Shaping a minibinder against an Rrf2 family regulator

The target is a bacterial transcriptional regulator of the Rrf2 family, or possibly one domain of it, and the binder is a helical protein of 87 residues. All structures here are models, and every effect on binding is predicted from them, not measured.

Target sequence: MRPMKISKKTVYALRAVFELARQHGGGPVTIAAIAEAQALPARFLENILYQLKLGGIVTSARGREGGYWLARPPDEVSVGDVLRLMEATVNVVECLGGNMRDDCPLRDNCVFLPMWSRAHRAMLAVYNGTSYGDLVREHSAGTSKKKTPGLAEFI

Starting binder: SDEDLEKLMKIVRKLMKKAKKKGQKEVLEDLEKIMKMLKKLRKMPPSKASKRMFADVYFIIEDVADDVPVEDAEKLFKLVMRLFDRQ

Computed backbone of the complex, before any changes:
Amino acid sequence: MRPMKISKKTVYALRAVFELARQHGGGPVTIAAIAEAQALPARFLENILYQLKLGGIVTSARGREGGYWLARPPDEVSVGDVLRLMEATVNVVECLGGNMRDDCPLRDNCVFLPMWSRAHRAMLAVYNGTSYGDLVREHSAGTSKKKTPGLAEFI
Amino acid sequence: SDEDLEKLMKIVRKLMKKAKKKGQKEVLEDLEKIMKMLKKLRKMPPSKASKRMFADVYFIIEDVADDVPVEDAEKLFKLVMRLFDRQ
């Protein structure tokens, strides 16, 4: 089973925003530089940056000296901001999202629903409480032995 | 009338039938999204908008790639990249 369904486009968007946060204050960053630094599909990165721009997370300037940069300081941009822009919902379990709750025979008496709701809120608190400034500081502090976050870490 | 687009749609239809038989709801939903976009693209002249939509098709193909036969995934990527480059 895949972990929580976050699209590949969203994962690439999260990494693109991180690169712009990492270079914050150093001037505009080109698509080629973002793609190289974060191992992103350069061919399709403009599509991602366009959506981030429409959402007010990044901005850009045209021309030879142009490129992309964050629209706000890294401490003012959260992981949650990017997720809300790129994904309609990010749910811990299927029954918290979509019409499954309406069709579930245990809808009104599900003993697990309060627990799923607490888990969902805890997940959102992490995303909304994690700024790109935090991520850049953690990266700079020598977290070079990167631990892959995921369900395995909790189990 | 684009031969690559029709070929891409045929492969997606085949994969939708397989996903439906296997009860792969999430895979089927993603493939249905691709098909809806390809039907729209069939009616669109080349433009920045069509190029962006093919890029979105590419990303959805990446989301399903591990859940379809490798040969089919390779064909999907090849076709969508060619279509994207021609916009």

The starting design meets the target mainly through its third helix. There, binder F59 sits among target K9, Y12, F44, N47 and I48, while the binder's acidic D56, E62 and D63 engage the stretch around target K8 and K9. Helix 4 lies against target R43 and F44, and helix 2 reaches toward the target's N-terminus. Each variant makes its swaps in the incumbent, the best binder so far.

1. R52L/D63N removes two charges from helix 3. Binder R52 rests on target Y50 and makes a backbone hydrogen bond to N47, while binder D63 lies against target S7 and K8, hydrogen bonding to the K8 backbone and, through its own backbone, to R2. With these swaps, the modelled complex seems far more loosely bound. L52 keeps the backbone bond but leaves Y50, N63 only grazes the target, and binder E62 loses its backbone bond to K8. Either swap could be responsible, and neither is kept.

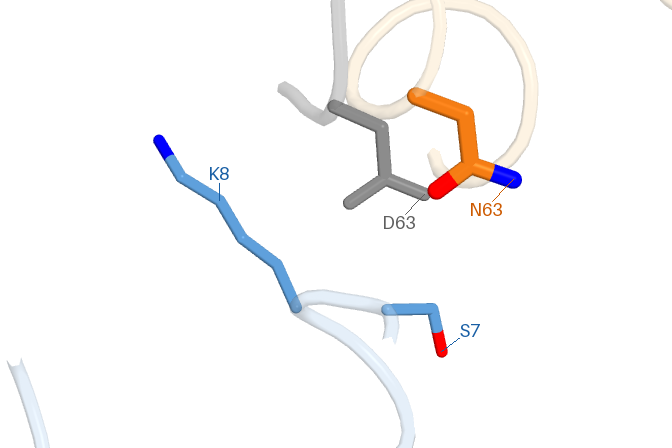
D63N beside target S7 and K8, with the old side chain in gray, the new one in orange and target residues in blue. Throughout, dashed lines are the polar contacts of just the one model drawn; the text counts only contacts that most of the models share.

2. E26D shortens a helix 2 side chain that only brushes target R2 and K5. This variant's predicted binding is on par with the incumbent's. D26 forms a salt bridge with R2 but also sits near target E94, so attraction and repulsion may cancel. The starting design stays.

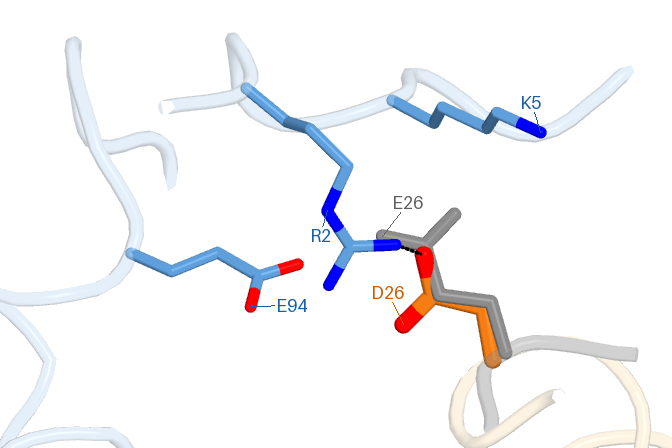
E26D with target R2, K5 and E94.

3. D85L replaces a helix 4 aspartate that forms a salt bridge with target R43. With it in place, the binder is predicted to underperform the incumbent. The leucine hardly reaches R43 and has no charge to offer it, so the lost pairing is the likely cost. The swap is dropped.

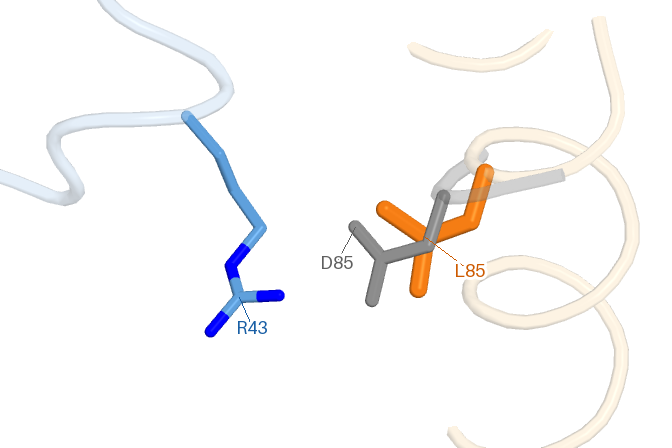
D85L next to target R43.

4. F59Y/D63E adds a hydroxyl to the ring nestled among target K9, Y12, F44, N47 and I48, and lengthens the acid that bonds to the backbone of target K8. The pair is predicted to be a large setback. The variant cannot be placed reliably on the target, so there are no new contacts to read and no way to divide the blame from this result alone.

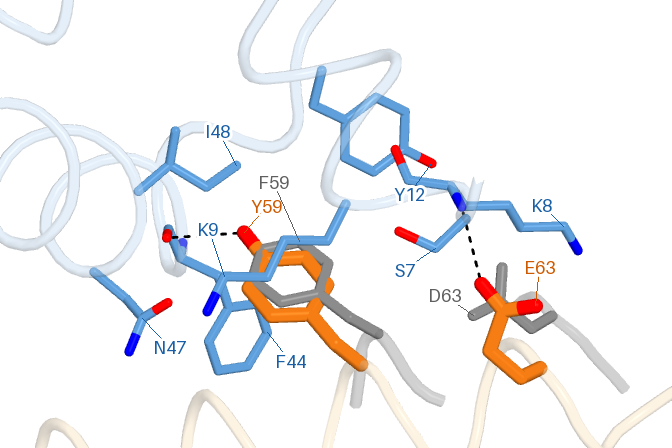
F59Y/D63E with target S7, K8, K9, Y12, F44, N47 and I48.

5. E26R/M81E reverses the charge that skims target R2 and K5, and puts an acid in place of the helix 4 methionine resting on target F44. The resulting complex is expected to be tighter than the incumbent's. Binder R26 lies against K5, hydrogen bonds to the backbone of target P3 and pairs with target E94, despite the like charge of R2 nearby. Binder E81 makes a salt bridge with target R43. Better charge matching at either site could explain the gain, and both swaps carry forward in the new incumbent.

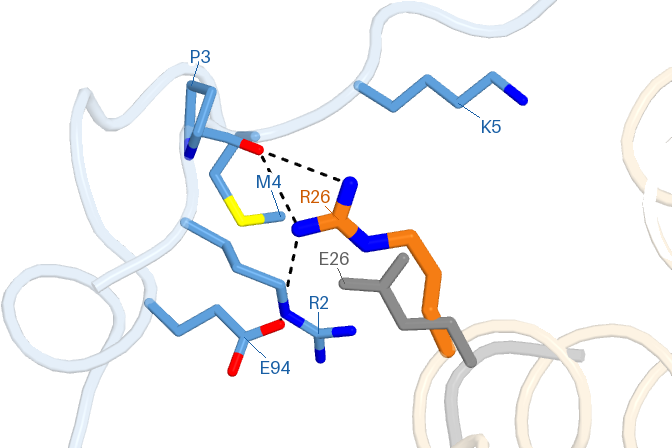
E26R with target R2, P3, M4, K5 and E94.

6. F59L trades the ring that touches target K9, Y12, F44, N47 and I48 for a smaller, branched side chain. With this swap, the complex is computed to be much more loosely bound. Leucine still reaches K9, Y12 and I48 but loses F44 and N47, and binder R52 gives up its backbone bond to N47. Being hydrophobic is apparently not enough here: spanning the site seems to take the breadth of an aromatic ring.

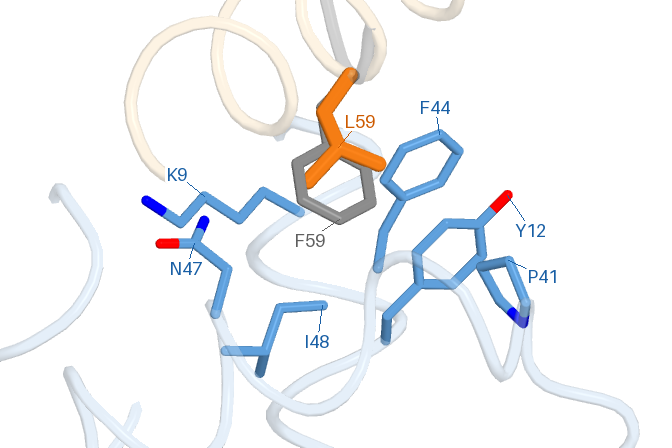
F59L among target K9, Y12, P41, F44, N47 and I48.

7. K25E flips the charge of a helix 2 lysine paired with target D103. Predicted binding for this variant is level with the incumbent's, and the swap is not kept. E25 finds a new partner in target R101, while binder R26 loses its bridge to target E94. This patch offers charges of both signs, and its salt bridges may count for little overall.

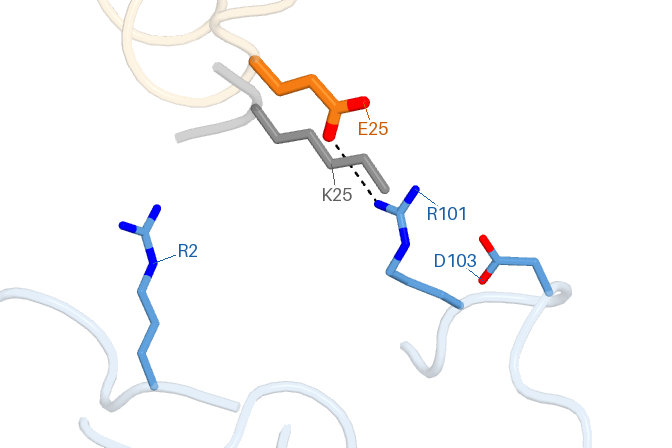
K25E with target R2, R101 and D103.

8. F59N/D85S puts small polar residues in place of the ring that spans target Y12 and F44 and the acid that pairs with target R43. With both in place, the binder is predicted to fall far short of the incumbent. No dependable bound structure emerges. Earlier single swaps at each position were costly, so losing the ring and losing the charge plausibly both contribute.

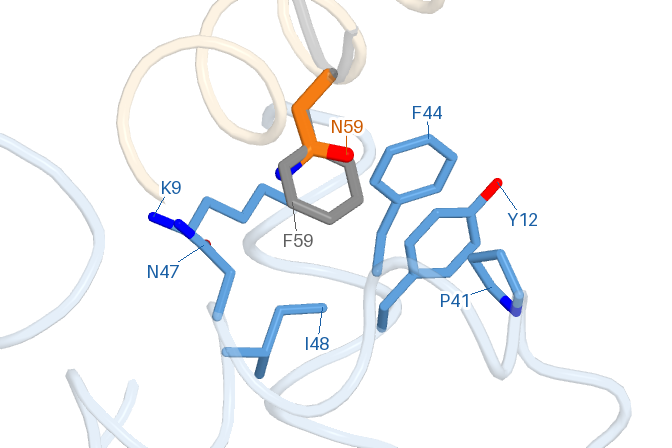
F59N laid onto the earlier design's pose, with target K9, Y12, P41, F44, N47 and I48.

9. K25Y/F84Y installs two tyrosines, one for the lysine bridging to target D103 and one for a helix 4 phenylalanine lying on target F44. The prediction is a setback. Y25 leans on target R101 in place of the salt bridge, and Y84 stays on F44. Elsewhere, target N47 loses both its bond from the backbone of binder R52 and its contact with binder F59. That suggests a small shift of helix 3, though it cannot be pinned on either swap.

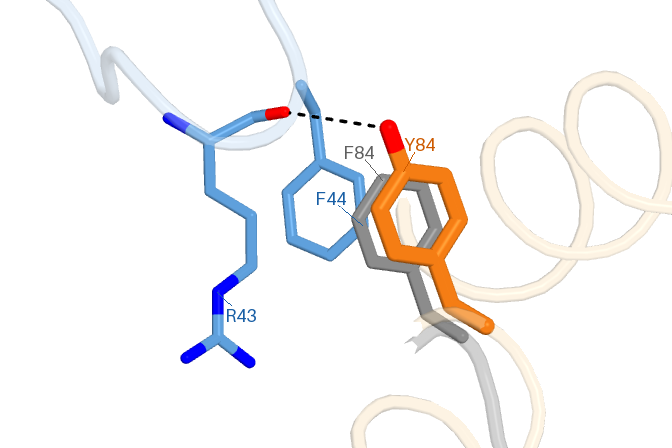
F84Y beside target R43 and F44.

10. F59Y, now on its own, adds a hydroxyl to the ring surrounded by target K9, Y12, F44, N47 and I48. The complex bearing it is predicted to be tighter than the incumbent's, and this variant takes over. Tyrosine keeps all those contacts and adds a hydrogen bond to the F44 backbone, while binder Y58 settles onto target P41 and binder E81 onto F44. The ring probably fills the site as before, with the hydroxyl anchoring it. This points to D63E as the trouble in variant 4, although that variant also lacked E26R/M81E.

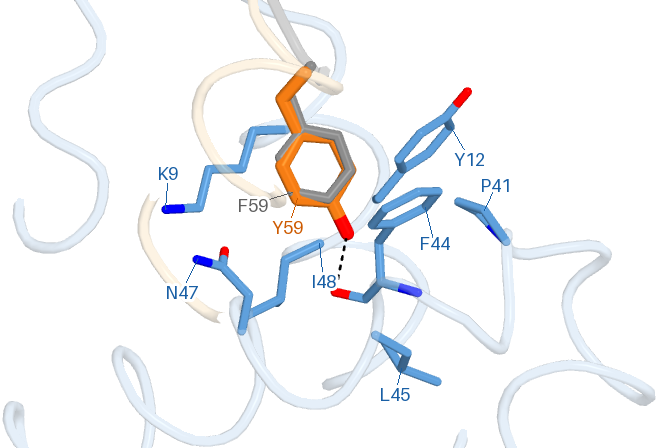
F59Y among target K9, Y12, P41, F44, L45, N47 and I48.

11. D56E/D85F lengthens the helix 3 acid that pairs with target K9 and hydrogen bonds to target N47, and puts a ring in place of the acid paired with target R43. With these swaps, the modelled complex seems far more loosely bound. E56 keeps both interactions, but F85 merely rests against R43. Binder R52 loses a salt bridge to target E46 and its bond to N47, and binder Y58 leaves target P41. The missing charge at 85 likely hurts, as with D85L, and the longer acid may also nudge helix 3.

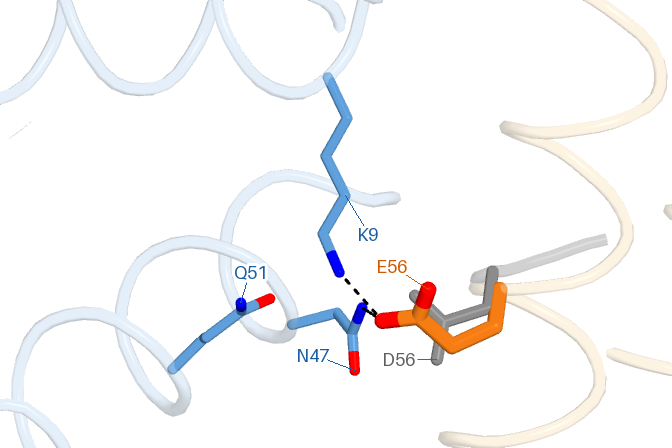
D56E with target K9, N47 and Q51.

12. R26F replaces an arginine that, in the current incumbent's model, only grazes target M4. This variant's computed binding is about equal to the incumbent's, so R26 stays. The ring touches target M1, R2, P3 and E94 to no evident benefit, perhaps because chain ends tend to be mobile and make poor footholds.

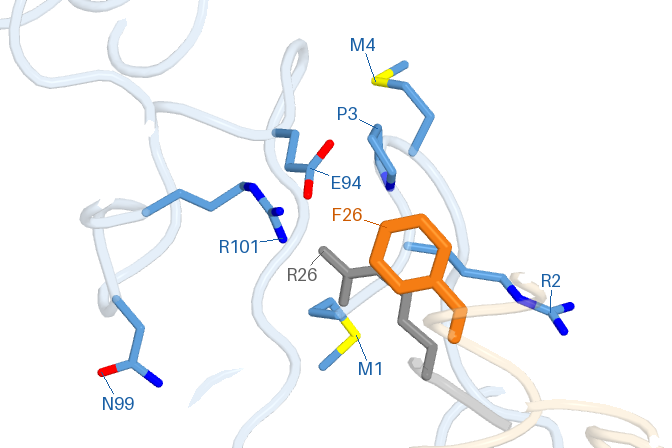
R26F with target M1, R2, P3, M4, E94, N99 and R101.

13. R26L puts leucine at the same spot, just within reach of target M4. With it in place, the binder is predicted to match the incumbent, which again stays. L26 makes no lasting contact with the target, so the arginine looks dispensable at this stage. That hints that M81E mattered more in variant 5, though no variant tests it alone.

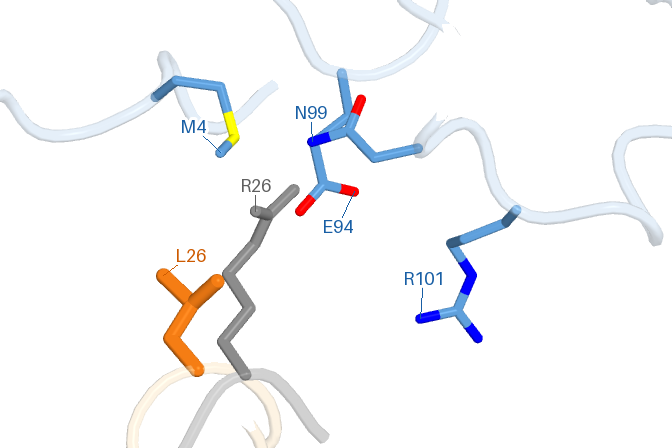
R26L with target M4, E94, N99 and R101.

14. L31A trims a helix 2 leucine that has no consistent contact with the target. It is predicted to be a wash and is not kept. The alanine stays off the target too, and although binder R26 now leans on target R2, that contact seems to add little.

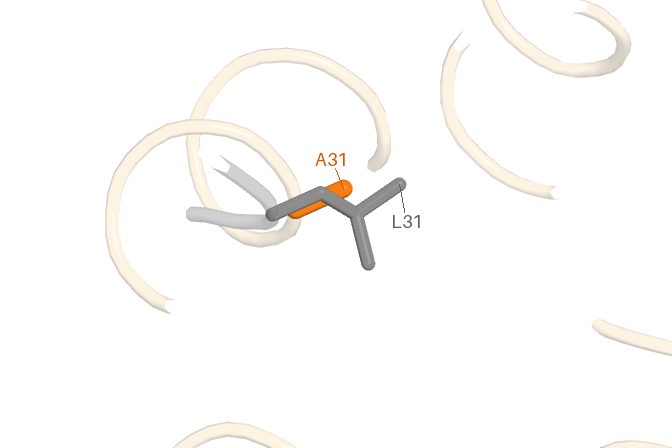
L31A, with no target residue near enough to draw.

15. E74K reverses a helix 4 charge that sits clear of the target. The resulting complex is expected to be about as tight as the incumbent's, so E74 remains. The lysine finds no partner on the target either, which is probably why the sign of the charge makes little difference.

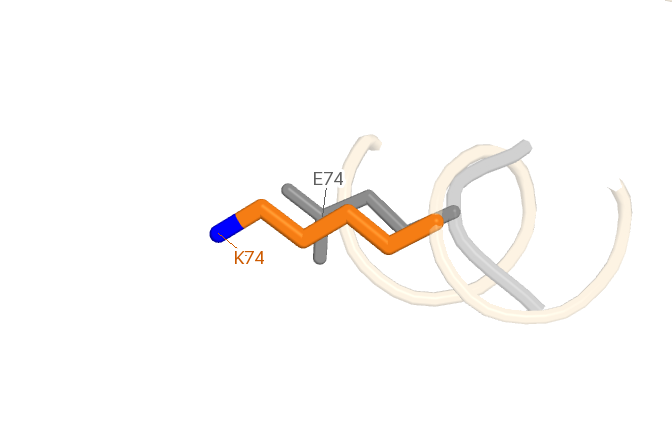
E74K, with no target residue close enough to show.

16. D56S shrinks and neutralizes the acid that bridges to target K9 and hydrogen bonds to target N47. With this swap, the complex is predicted to be far more loosely bound. Serine scarcely reaches either partner, and binder R52 loses its salt bridge to target E46. As a lone swap, this is good evidence that position 56 needs the charge or reach of a carboxylate, and perhaps both.

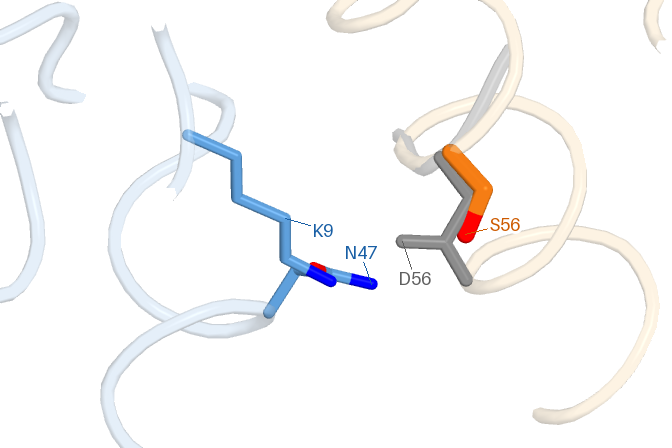
D56S beside target K9 and N47.

17. A55Q/Y58F enlarges an alanine tucked against target F44 and N47, and removes the hydroxyl from a tyrosine lying on target P41 and F44. The pair is computed to be a major setback. The modelling yields no trustworthy placement, so contacts cannot explain it. Crowding by the glutamine is a reasonable guess, but the lost hydroxyl cannot be ruled out.

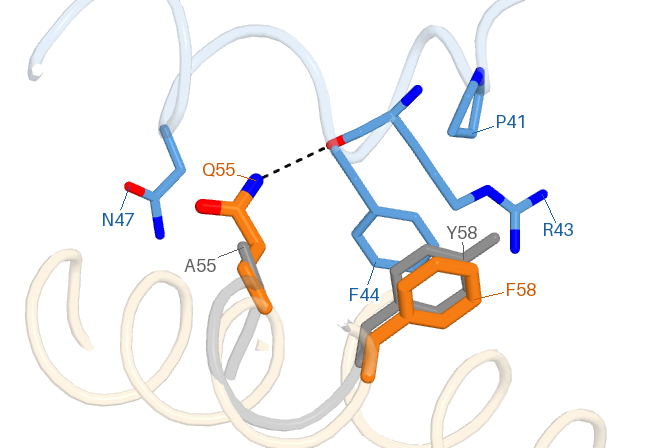
A55Q/Y58F with target P41, R43, F44 and N47.

18. E29Y puts an aromatic ring in place of a helix 2 glutamate with no regular partner on the target. This variant's predicted binding is on par with the incumbent's, and the swap is left behind. The tyrosine also makes no stable contact, so the position probably lies outside the working interface.

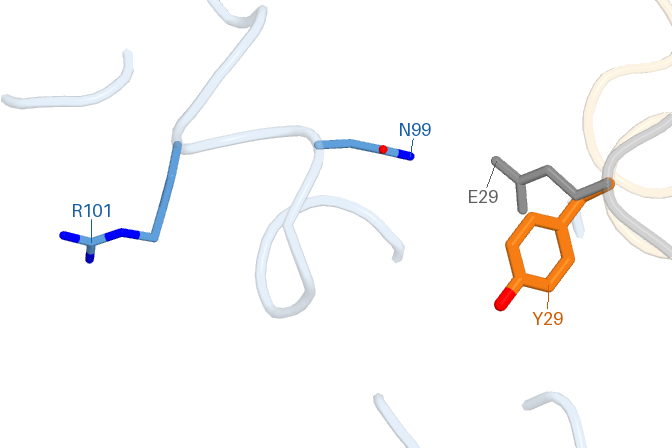
E29Y with target N99 and R101.

The best design overall is variant 10, which carries E26R/F59Y/M81E. It is predicted to bind far better than the starting design, and its interface is modelled with confidence.

Final binder: SDEDLEKLMKIVRKLMKKAKKKGQKRVLEDLEKIMKMLKKLRKMPPSKASKRMFADVYYIIEDVADDVPVEDAEKLFKLVERLFDRQ

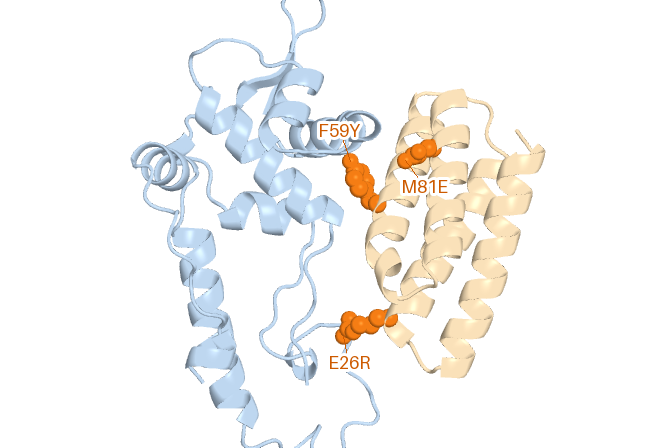
The final complex, with the target in pale blue, the binder in pale orange and the side chains that differ from the start as orange spheres.

The predictions favor a binder that lays helix 3 across target Y12, F44, N47 and I48 and meets the surrounding positive charges with acids. Binder position 59 wants an aromatic ring, and the best one tried is tyrosine, which also bonds to the backbone of target F44. Binder A55, Y58 and F84 complete the packing around F44, and binder R52 reaches target E46, N47 and Y50. These were changed only in paired swaps, all unfavorable, so keeping them is the cautious choice.

Among the binder's acids, the models favor D56 facing target K9 and D85 facing target R43, with E81 a likely helper at R43. Aspartate also looks preferable at 63, against the backbone of target K8, though that evidence is indirect. Binder positions 26, 29, 31 and 74 tolerate the single swaps tried, as 25 does a charge reversal, without any predicted gain. What to avoid is a smaller, nonaromatic residue at 59, a neutral one at 56 or 85 and, more tentatively, extra bulk at 55.